Acidic and basic side chains lie close together at this site on an Arc-like DNA binding domain-containing protein from Sphingomonadales, beside loops containing proline and glycine. A binder has to accommodate both kinds of charge while fitting an uneven surface. All structures and binding effects here are inferred by computation, not observed.

Target sequence: MRRKRQALYEADFVQCKVQIPVSFGERLKELKAAHKMRGLDNVVSAMIRKVEANYSPDDLVAPPPPEDHMNLKQIAIHIPREHHAFLEAVAHRNRGVTLGTALETVGAYVKDLTPAPVQLALIENEDTASG

Starting antibody Fv: VH: EVKLEESGGGLVQPGGSMKLSCAASGFTFRKSWMDWVRQSPEKGLEWVAEIRDKANNYAIHYAESVKGRFTVSRDDSKSSVYLQMNSLRAEDTGIYYCSGEPFDYWGQGTLVTVSA VL: QVVLTQSPGIMSASPGEKVTITCSASSSDYSIYWFQQKPGTSPKLWIYSSSTLASGVPARFRGSGSGTSYSLTISRMEAEDAATYYCQQYYGYTVTFGGGTKLEIK

Modelled complex:
């Protein structure tokens, strides 16, 4: 039962490797802590969900790639298939930027997930506990 | 069904002018980035120009080979993109394609021949 | 300026053979796109973002590569795959196409 459920969840998720600036990786860690999320995968999925609710891929303008690649790091993320498809659509709309750049672009359009006052975090926890 | 239809091609003398049109349907034209691409046996596929959507302030970019001679424009109310070509040269000869979203859709092309 | 180098320029393959076409790009900041064109027709988007098949493209096609080295692979050549294939990369507000690879059926 548990192995069948895990296999089903994994079939709905995609693992991908993205290259991002170290500074963006630090921002993901800050968001994880501020919103008490379990992992970076959850932060990425929440960011995509928030942006997807207000924008289509056609609305997101990617910044120019940085000239200096020395401050990049690779991370592996395991996210829902539909969120991976959203990143691919953003990349395609922006002439084929990398998935890392697509993820940074999503991050630039998210205002509700910036580090927030403790009060907002408690409100979200109360909403999940009531369910 | 997506449809892109170029028109306005033909024979023109060097130094002449010509305007191409592309009428689009079957997709959200106003959100699409539009491109002109030409093709000749000598140079293969050669990008000419782009014009972006309103979200990108209708930004326009040209290939260096046509800059200053060609002008791209669009009319979202008519779902159409245009290419004004001035000071035409023999090397501008080719099939001119209109493409959208970007490059997801291509028209059938219109032939431009620049010859004395 | 971006330079795209396709190899080979022309090749032939028998039905069922594995085919690999390469594209060398001068920038790693943008993915490679692939287009298929048959004589008398316009190009068709075939593979985008280096590895994602466009709608309607047969599963025998695969795009791969990263950095500056990319390839289009056909696992088993079919007669209908005979065409010219172009790679394309965007950089610095400029779109560049490769010189093309003409793939013929034996």
């Amino acid at each position: 039962m548990r192995r069948k459920r895990q296999a089903l969840y994994e079939a709905d998720f995609v693992q991908c490797k993205v290259q991002i600036p170290v500074s963006f990786g630090e921002r993901l860690k800050e968001l994880k802590a501020a919103h008490k999320m379990r992992g970076l995968d959850n932060v990425v999925s929440a960011m995509i969900r928030k942006v997807e609710a207000n924008y289509s891929p056609d609305d997101l303008v990617a910044p120019p790639p940085p000239e200096d690649h020395m401050n990049l790091k690779q991370i592996a993320i395991h996210i829902p298939r539909e969120h991976h498809a959203f990143l691919e659509a953003v990349a395609h709309r922006n002439r084929g930027v990398t998935l890392g750049t697509a993820l940074e672009t999503v991050g630039a359009y998210v205002k509700d997930l910036t580090p927030a006052p403790v009060q907002l975090a408690l409100i979200e926890n109360e909403d999940t506990a009531s369910g | 069904e997506v449809k892109l239809e170029e028109s306005g091609g033909g024979l023109v003398q060097p130094g002449g002018s010509m305007k191409l049109s592309c009428a689009a349907s079957g997709f959200t034209f106003r959100k699409s980035w539009m491109d002109w691409v030409r093709q000749s046996p000598e140079k293969g596929l050669e990008w000419v120009a782009e014009i972006r959507d309103k979200a990108n302030n209708y930004a326009i970019h040209y290939a260096e080979s046509v800059k200053g001679r060609f002008t791209v424009s669009r009319d979202d109310s008519k779902s159409s993109v245009y290419l004004q070509m001035n000071s035409l040269r023999a090397e501008d000869t080719g099939i001119y394609y209109c493409s959208g979203e970007p490059f997801d859709y291509w028209g059938q092309g219109t032939l431009v021949t620049v010859s004395a | 300026q971006v330079v795209l180098t396709q190899s080979p320029g022309i090749m032939s393959a028998s039905p069922g053979e594995k085919v690999t076409i390469t594209c060398s790009a001068s920038s790693s900041d943008y993915s490679i796109y692939w287009f298929q064109q048959k004589p008398g027709t316009s190009p068709k988007l075939w593979i985008y973002s280096s590895s994602t098949l466009a709608s309607g493209v047969p599963a025998r096609f695969r795009g791969s590569g990263s950095g500056t080295s990319y390839s289009l692979t056909i696992s088993r050549m079919e007669a209908e795959d005979a065409a010219t294939y172009y790679c394309q990369q965007y950089y610095g507000y400029t779109v560049t196409f490769g010189g093309g690879t003409k793939l013929e059926i034996k």

Numbering is sequential along each chain, not by an antibody scheme. Binder residues are marked heavy-chain or light-chain, and unmarked residues are the target's. At the outset, heavy-chain D35 and E50 form salt bridges with R95, heavy-chain W33 and light-chain Y90 lie against it, and CDR-L1 follows the neighbouring loop. Each mutant is made from, and compared with, the best design so far.

The first mutant combines heavy-chain P102V and light-chain D29V. The proline rests against R95, while the aspartate touches P65 and hydrogen-bonds to H69. For this variant, the predicted strength of binding shrinks. Heavy-chain V102 adds contact with R93, but light-chain V29 disengages, and heavy-chain D53 loses its salt bridge to R93. These polar losses may outweigh the extra packing.

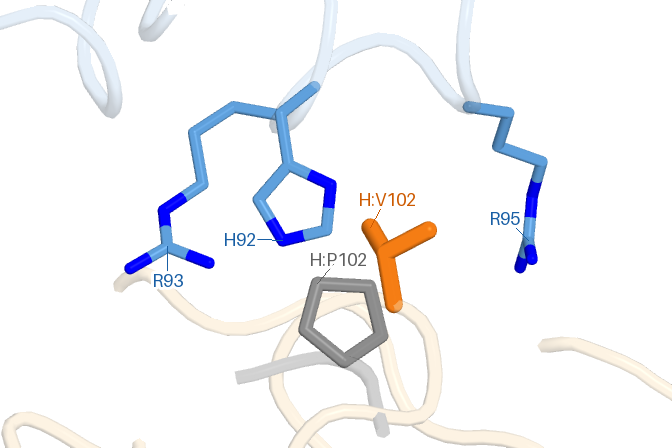
Heavy-chain P102V with target H92, R93 and R95, showing the old side chain in gray, the new in orange and the target in blue. Each close-up shows one of several predicted models, with close polar atoms joined by dashes; the description keeps to bonds found in a majority of the models.

Light-chain Y30V and S31A replace a tyrosine spanning P65 and R95 to V97, and a serine hydrogen-bonded to the G96 backbone. Under these edits, modelled binding is far worse. The valine makes no lasting contact, and the alanine touches G96 without hydrogen bonds. The smaller side chains probably cannot hold this loop.

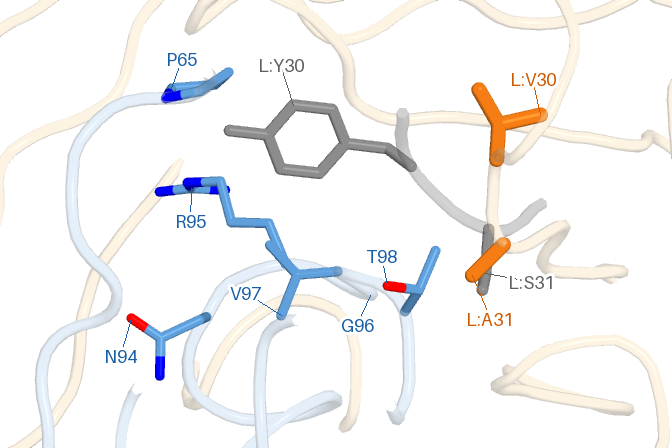
Light-chain Y30V and S31A with target P65 and N94 to T98.

Heavy-chain E101R and F103K alter residues that graze H92 and R95, respectively. They come with light-chain Y33T, whose original tyrosine hydrogen-bonds to H92 and G96 and lies against R95. Placed in the best design so far, these edits shift predicted binding unfavorably. The arginine gains a salt bridge to D58, but the lysine brings positive charge near R95 and the threonine loses the hydrogen bonds. Either could cancel the gain.

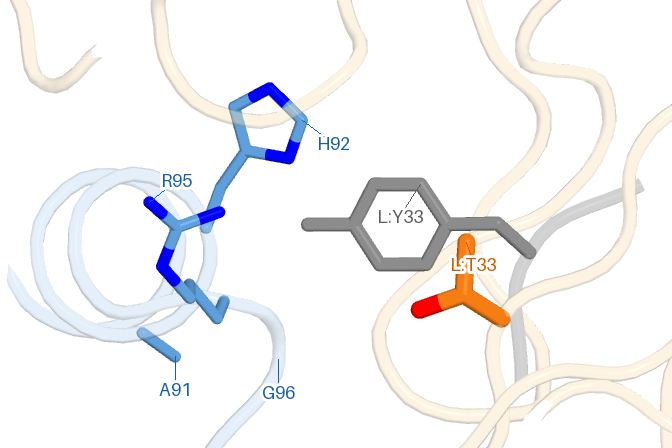
Light-chain Y33T with target A91, H92, R95 and G96.

Light-chain S31D and Y90W change the serine bonded to G96 and a tyrosine flanking R95. Here the edits sharply lower predicted binding. The complex cannot be modelled reliably, so contacts offer no explanation.

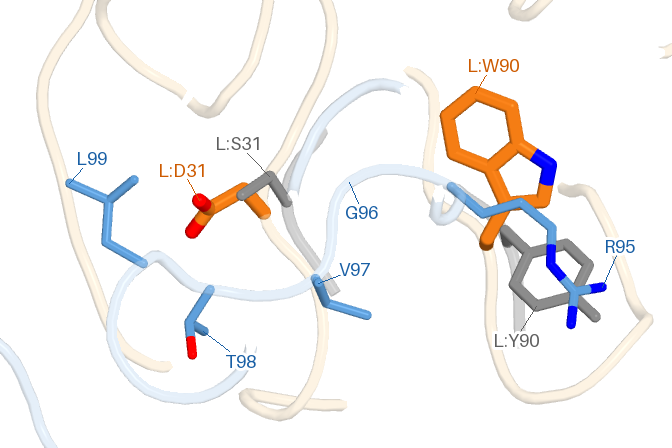
Light-chain S31D and Y90W with target R95 to L99.

Heavy-chain E101H joins light-chain S28M and Y93N. The glutamate skims H92, the serine skims T98, and the tyrosine has no persistent partner. This combination is worth a look, because it improves predicted binding, and all three edits are carried forward. The histidine hydrogen-bonds to D58 and, through its backbone, to R93. The methionine meets H69, while the asparagine stays unengaged. Exchanging an acid for a hydrogen-bond donor near D58 plausibly helps, although that edit is not isolated.

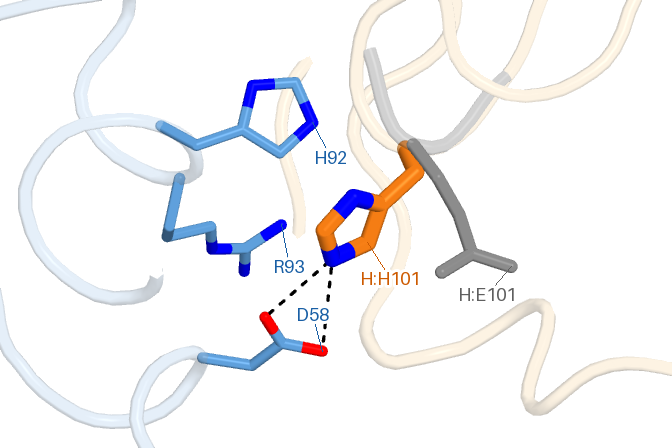
Heavy-chain E101H with target D58, H92 and R93.

Heavy-chain K31G and D104E replace a lysine salt-bridged to D59 and an aspartate hydrogen-bonded to H92. After these edits, the binder shows a large loss in expected affinity. The glutamate keeps the H92 bond, but glycine retains only the backbone bond to R93, and heavy-chain H101 loses its own bond to R93. The missing charge pair with D59 is a likely contributor.

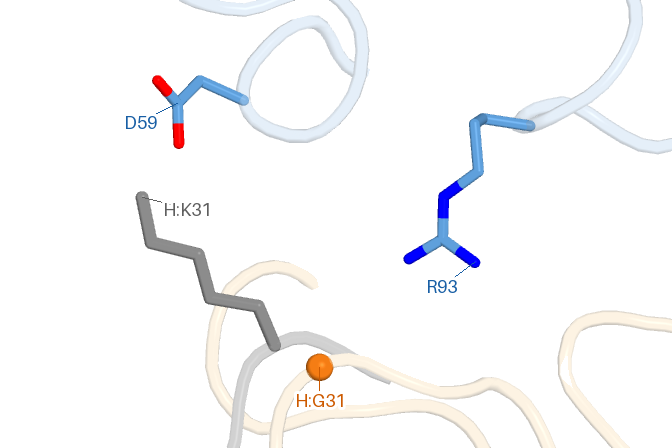
Heavy-chain K31G with target D59 and R93.

Light-chain Y30W and S31D change the ring covering P65, R95 and V97 and the serine whose backbone pairs with G96. For this variant, computed binding strength falls. The tryptophan covers the same residues plus G96, and the backbone pairing survives, so the contacts do not account for the decline.

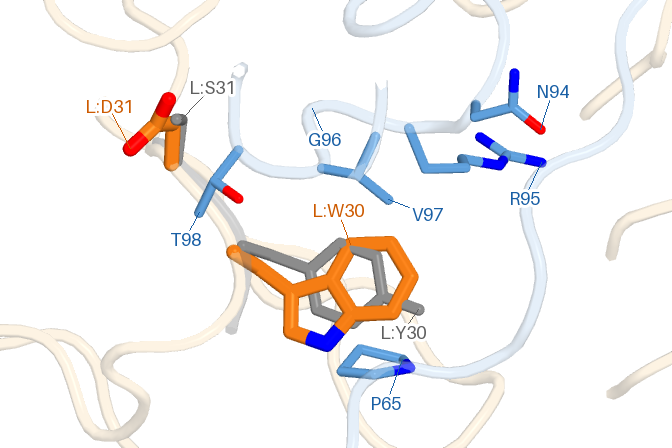
Light-chain Y30W and S31D with target P65 and N94 to T98.

Heavy-chain P102V returns, now with light-chain D29E. The proline touches R93 and R95, and the aspartate contacts P65 and H69. Under this pair, predicted binding is better, and both edits are kept. The valine extends to H92, while the glutamate holds P65 without the H69 bond. Heavy-chain H101 gains a further hydrogen bond to R93, and heavy-chain N56 reaches V61. Broader packing may help, but the same valine appears in the first mutant, so any benefit seems to depend on the accompanying residues.

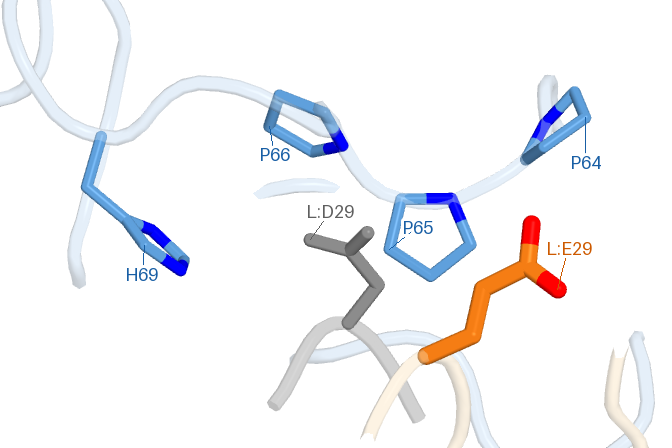
Light-chain D29E with target P64, P65, P66 and H69.

Light-chain Y30L and S31V substitute aliphatic groups for the tyrosine, which now also reaches P64, and the serine bonded to G96. In the best design so far, they shift modelled binding very unfavorably. The leucine disengages, the valine touches G96 without hydrogen bonds, and light-chain E29 leaves P65. Hydrophobicity alone appears insufficient for this loop.

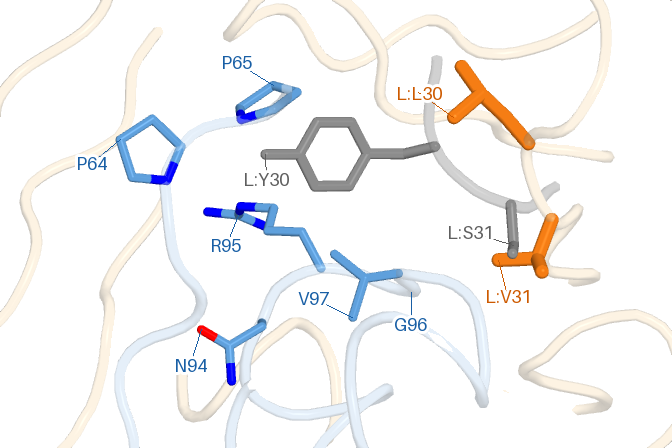
Light-chain Y30L and S31V with target P64, P65 and N94 to V97.

Heavy-chain D104P replaces an aspartate that bonds to H92 and now pairs with R93. Alongside it, light-chain Y30F alters the loop-covering tyrosine, and light-chain S49G a serine brushing A91, H92 and G96. Here the edits greatly lower computed binding. The phenylalanine keeps all but the P64 contact, the glycine has no partner, and the proline only grazes H92. Heavy-chain H101 also releases R93, suggesting that the polar network around H92 and R93 is disrupted.

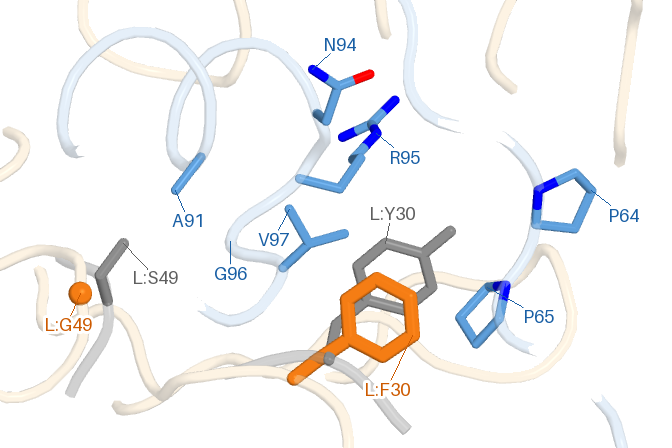
Light-chain Y30F and S49G with target P64, P65, A91 and N94 to V97.

Light-chain Y33F, Y90N and V95F alter the tyrosine bonded to H92 and G96, the tyrosine flanking R95, and a valine at the edge of R95. The set merits attention because it severely impairs predicted binding. Both phenylalanines contact R95, and the asparagine bonds to its backbone. Light-chain F33, lacking a hydroxyl, keeps the packing but none of the hydrogen bonds, a plausible part of the cost.

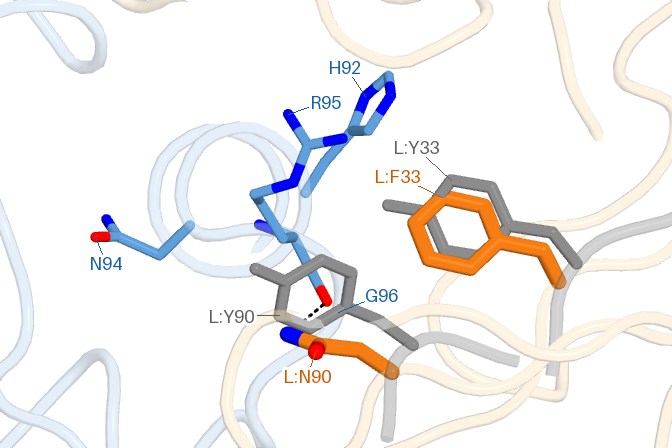
Light-chain Y33F and Y90N with target H92 and N94 to G96.

Heavy-chain E50D shortens an acid paired with R95, and light-chain Y30W enlarges the ring lying across P64, P65 and R95 to V97. After these edits, expected affinity is far below that of the best design so far. The salt bridge persists, but the tryptophan trades P64 and R95 for T98, and light-chain S31 loses its backbone pairing with G96. CDR-L1 may be slipping out of position.

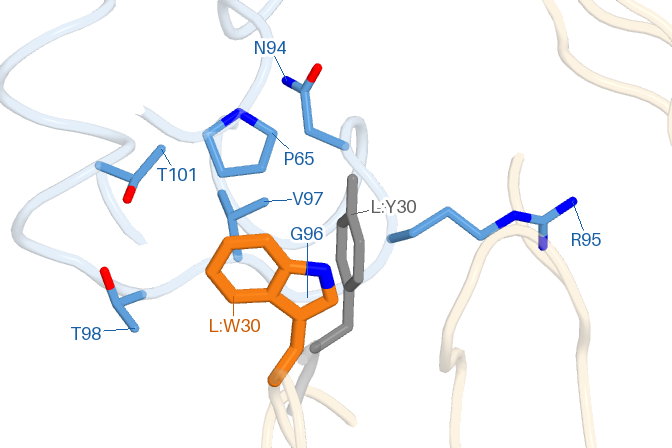
Light-chain Y30W with target P65, N94 to T98 and T101.

Heavy-chain H101R replaces the histidine linking D58 and R93, and light-chain Y48L a framework tyrosine against H92. For this variant, predicted binding strength stays about the same, and neither edit is kept. The leucine still meets H92. The arginine forms a salt bridge with D58 but sits near the positive R93, so attraction and repulsion may offset each other.

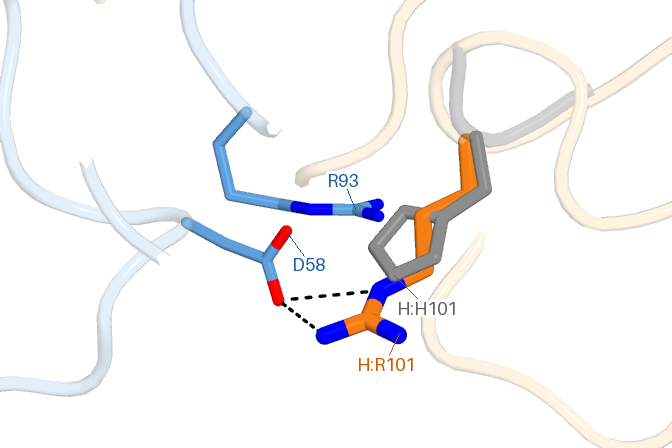
Heavy-chain H101R with target D58 and R93.

Heavy-chain A55Y accompanies light-chain S31E and S49Y. The alanine skims V61, light-chain S31 bonds to G96, and light-chain S49 brushes A91, H92 and G96. Under these edits, modelled binding is much worse. Heavy-chain Y55 finds no partner, light-chain Y49 meets E88 and A91, and the glutamate keeps only the backbone pairing with G96. Heavy-chain N56 also leaves V61, so the added bulk may displace existing contacts.

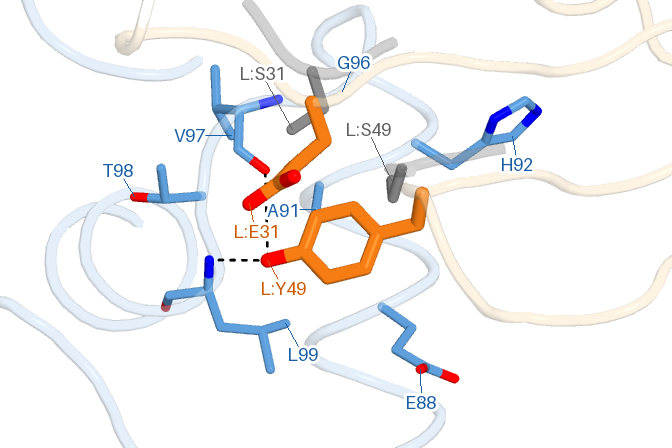
Light-chain S49Y and S31E with target E88, A91, H92 and G96 to L99.

Heavy-chain H101G and light-chain Y30E remove the histidine between D58 and R93 and the tyrosine over the target loop. Introduced together, they shift predicted binding far in the unfavorable direction. The glycine keeps just its backbone bond to R93, and the glutamate makes no stable contact. Both parts of the interface probably loosen.

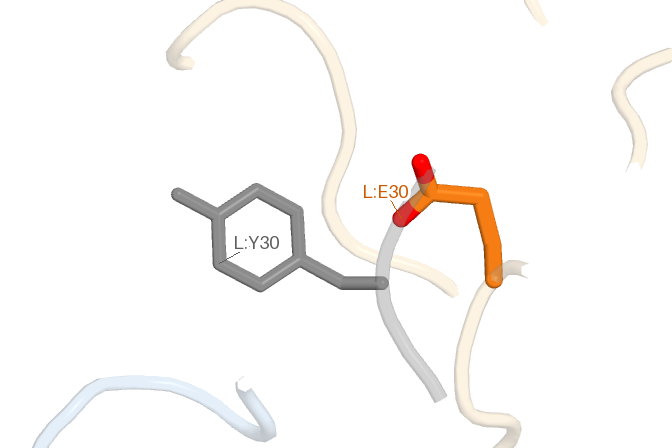
Light-chain Y30E, with the old binder overlaid on the new pose and no target residue close enough to draw.

Heavy-chain A55P alters the alanine near V61, while light-chain E29S and Y30F change the residues resting on P65. Here the edits lower computed binding steeply. The proline still skims V61, but the serine disengages, the phenylalanine touches only T98, and light-chain S31 loses its backbone pairing with G96. Since this phenylalanine largely stays in place in an earlier mutant, the slippage probably reflects the combination.

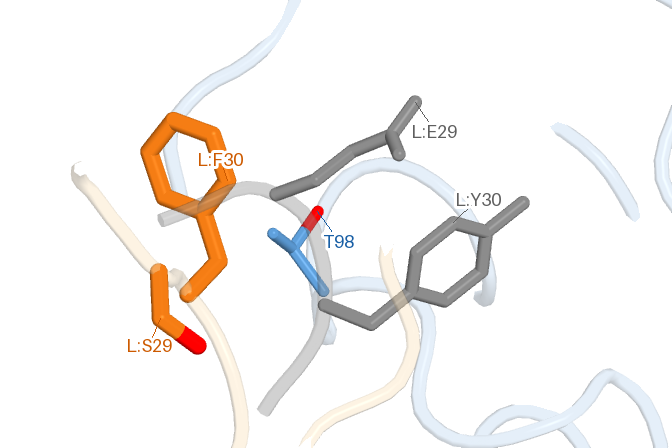
Light-chain Y30F and E29S near target T98, with the old binder overlaid on the new pose.

Heavy-chain N56D comes with light-chain S31L and V95T. The original residues touch V61, bond to G96 and graze R95, respectively. This mutant is of interest because it impairs predicted binding. The aspartate and threonine preserve the old contacts. The leucine reaches T98 but keeps only the backbone pairing with G96, and heavy-chain H101 releases R93. The lost hydrogen bonds may explain the decline.

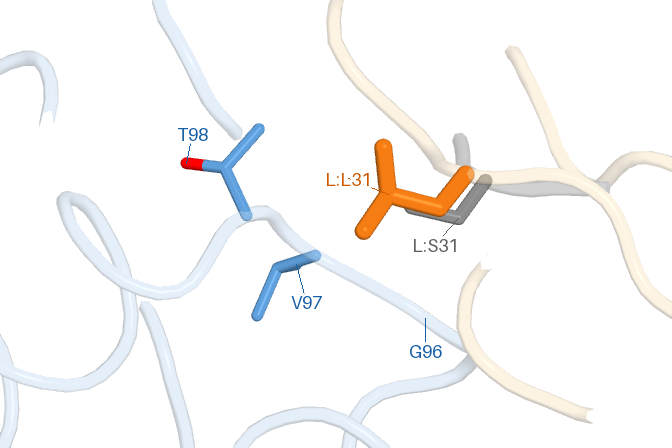
Light-chain S31L with target G96, V97 and T98.

The best design overall carries heavy-chain E101H and P102V with light-chain S28M, D29E and Y93N. It is predicted to bind far better than the starting antibody, and its interface is modelled with confidence.

Final sequence: VH: EVKLEESGGGLVQPGGSMKLSCAASGFTFRKSWMDWVRQSPEKGLEWVAEIRDKANNYAIHYAESVKGRFTVSRDDSKSSVYLQMNSLRAEDTGIYYCSGHVFDYWGQGTLVTVSA VL: QVVLTQSPGIMSASPGEKVTITCSASSMEYSIYWFQQKPGTSPKLWIYSSSTLASGVPARFRGSGSGTSYSLTISRMEAEDAATYYCQQYYGNTVTFGGGTKLEIK

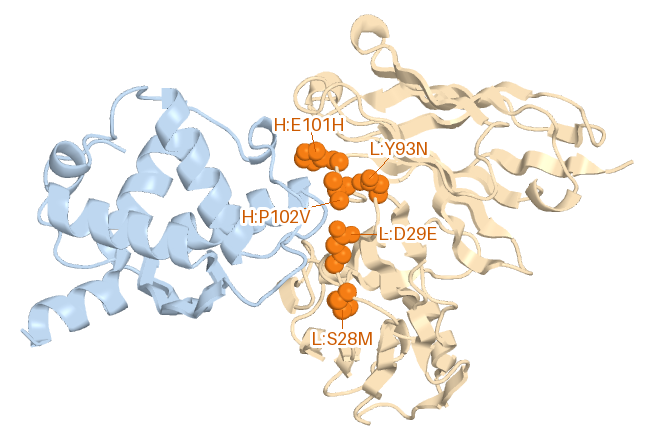
The whole final complex, with the target pale blue, the binder pale orange and side chains that differ from the start as orange spheres.

Because every mutant combines edits, preferences at single positions remain inferences. The predictions favor enclosing R95 with acids at heavy-chain 35 and 50 and aromatic rings at heavy-chain 33 and light-chain 30, 33 and 90. Around D58, D59, H92 and R93, they favor heavy-chain K31 for its positive charge, H101 for hydrogen bonding, V102 for compact packing and D104 as an acidic partner. Arginine also appears tolerable at heavy-chain 101.

Along the target loops, the predictions favor light-chain E29 and Y30 against P65, the small polar light-chain S31 at G96, and the hydroxyl of light-chain Y33 between H92 and G96. Every mutant replacing light-chain Y30, S31 or Y33 has weaker predicted binding, even with similar aromatic substitutes. The modelled results argue against disturbing those residues, placing positive charge beside R95, or adding bulk at the expense of hydrogen bonds to R93 and G96.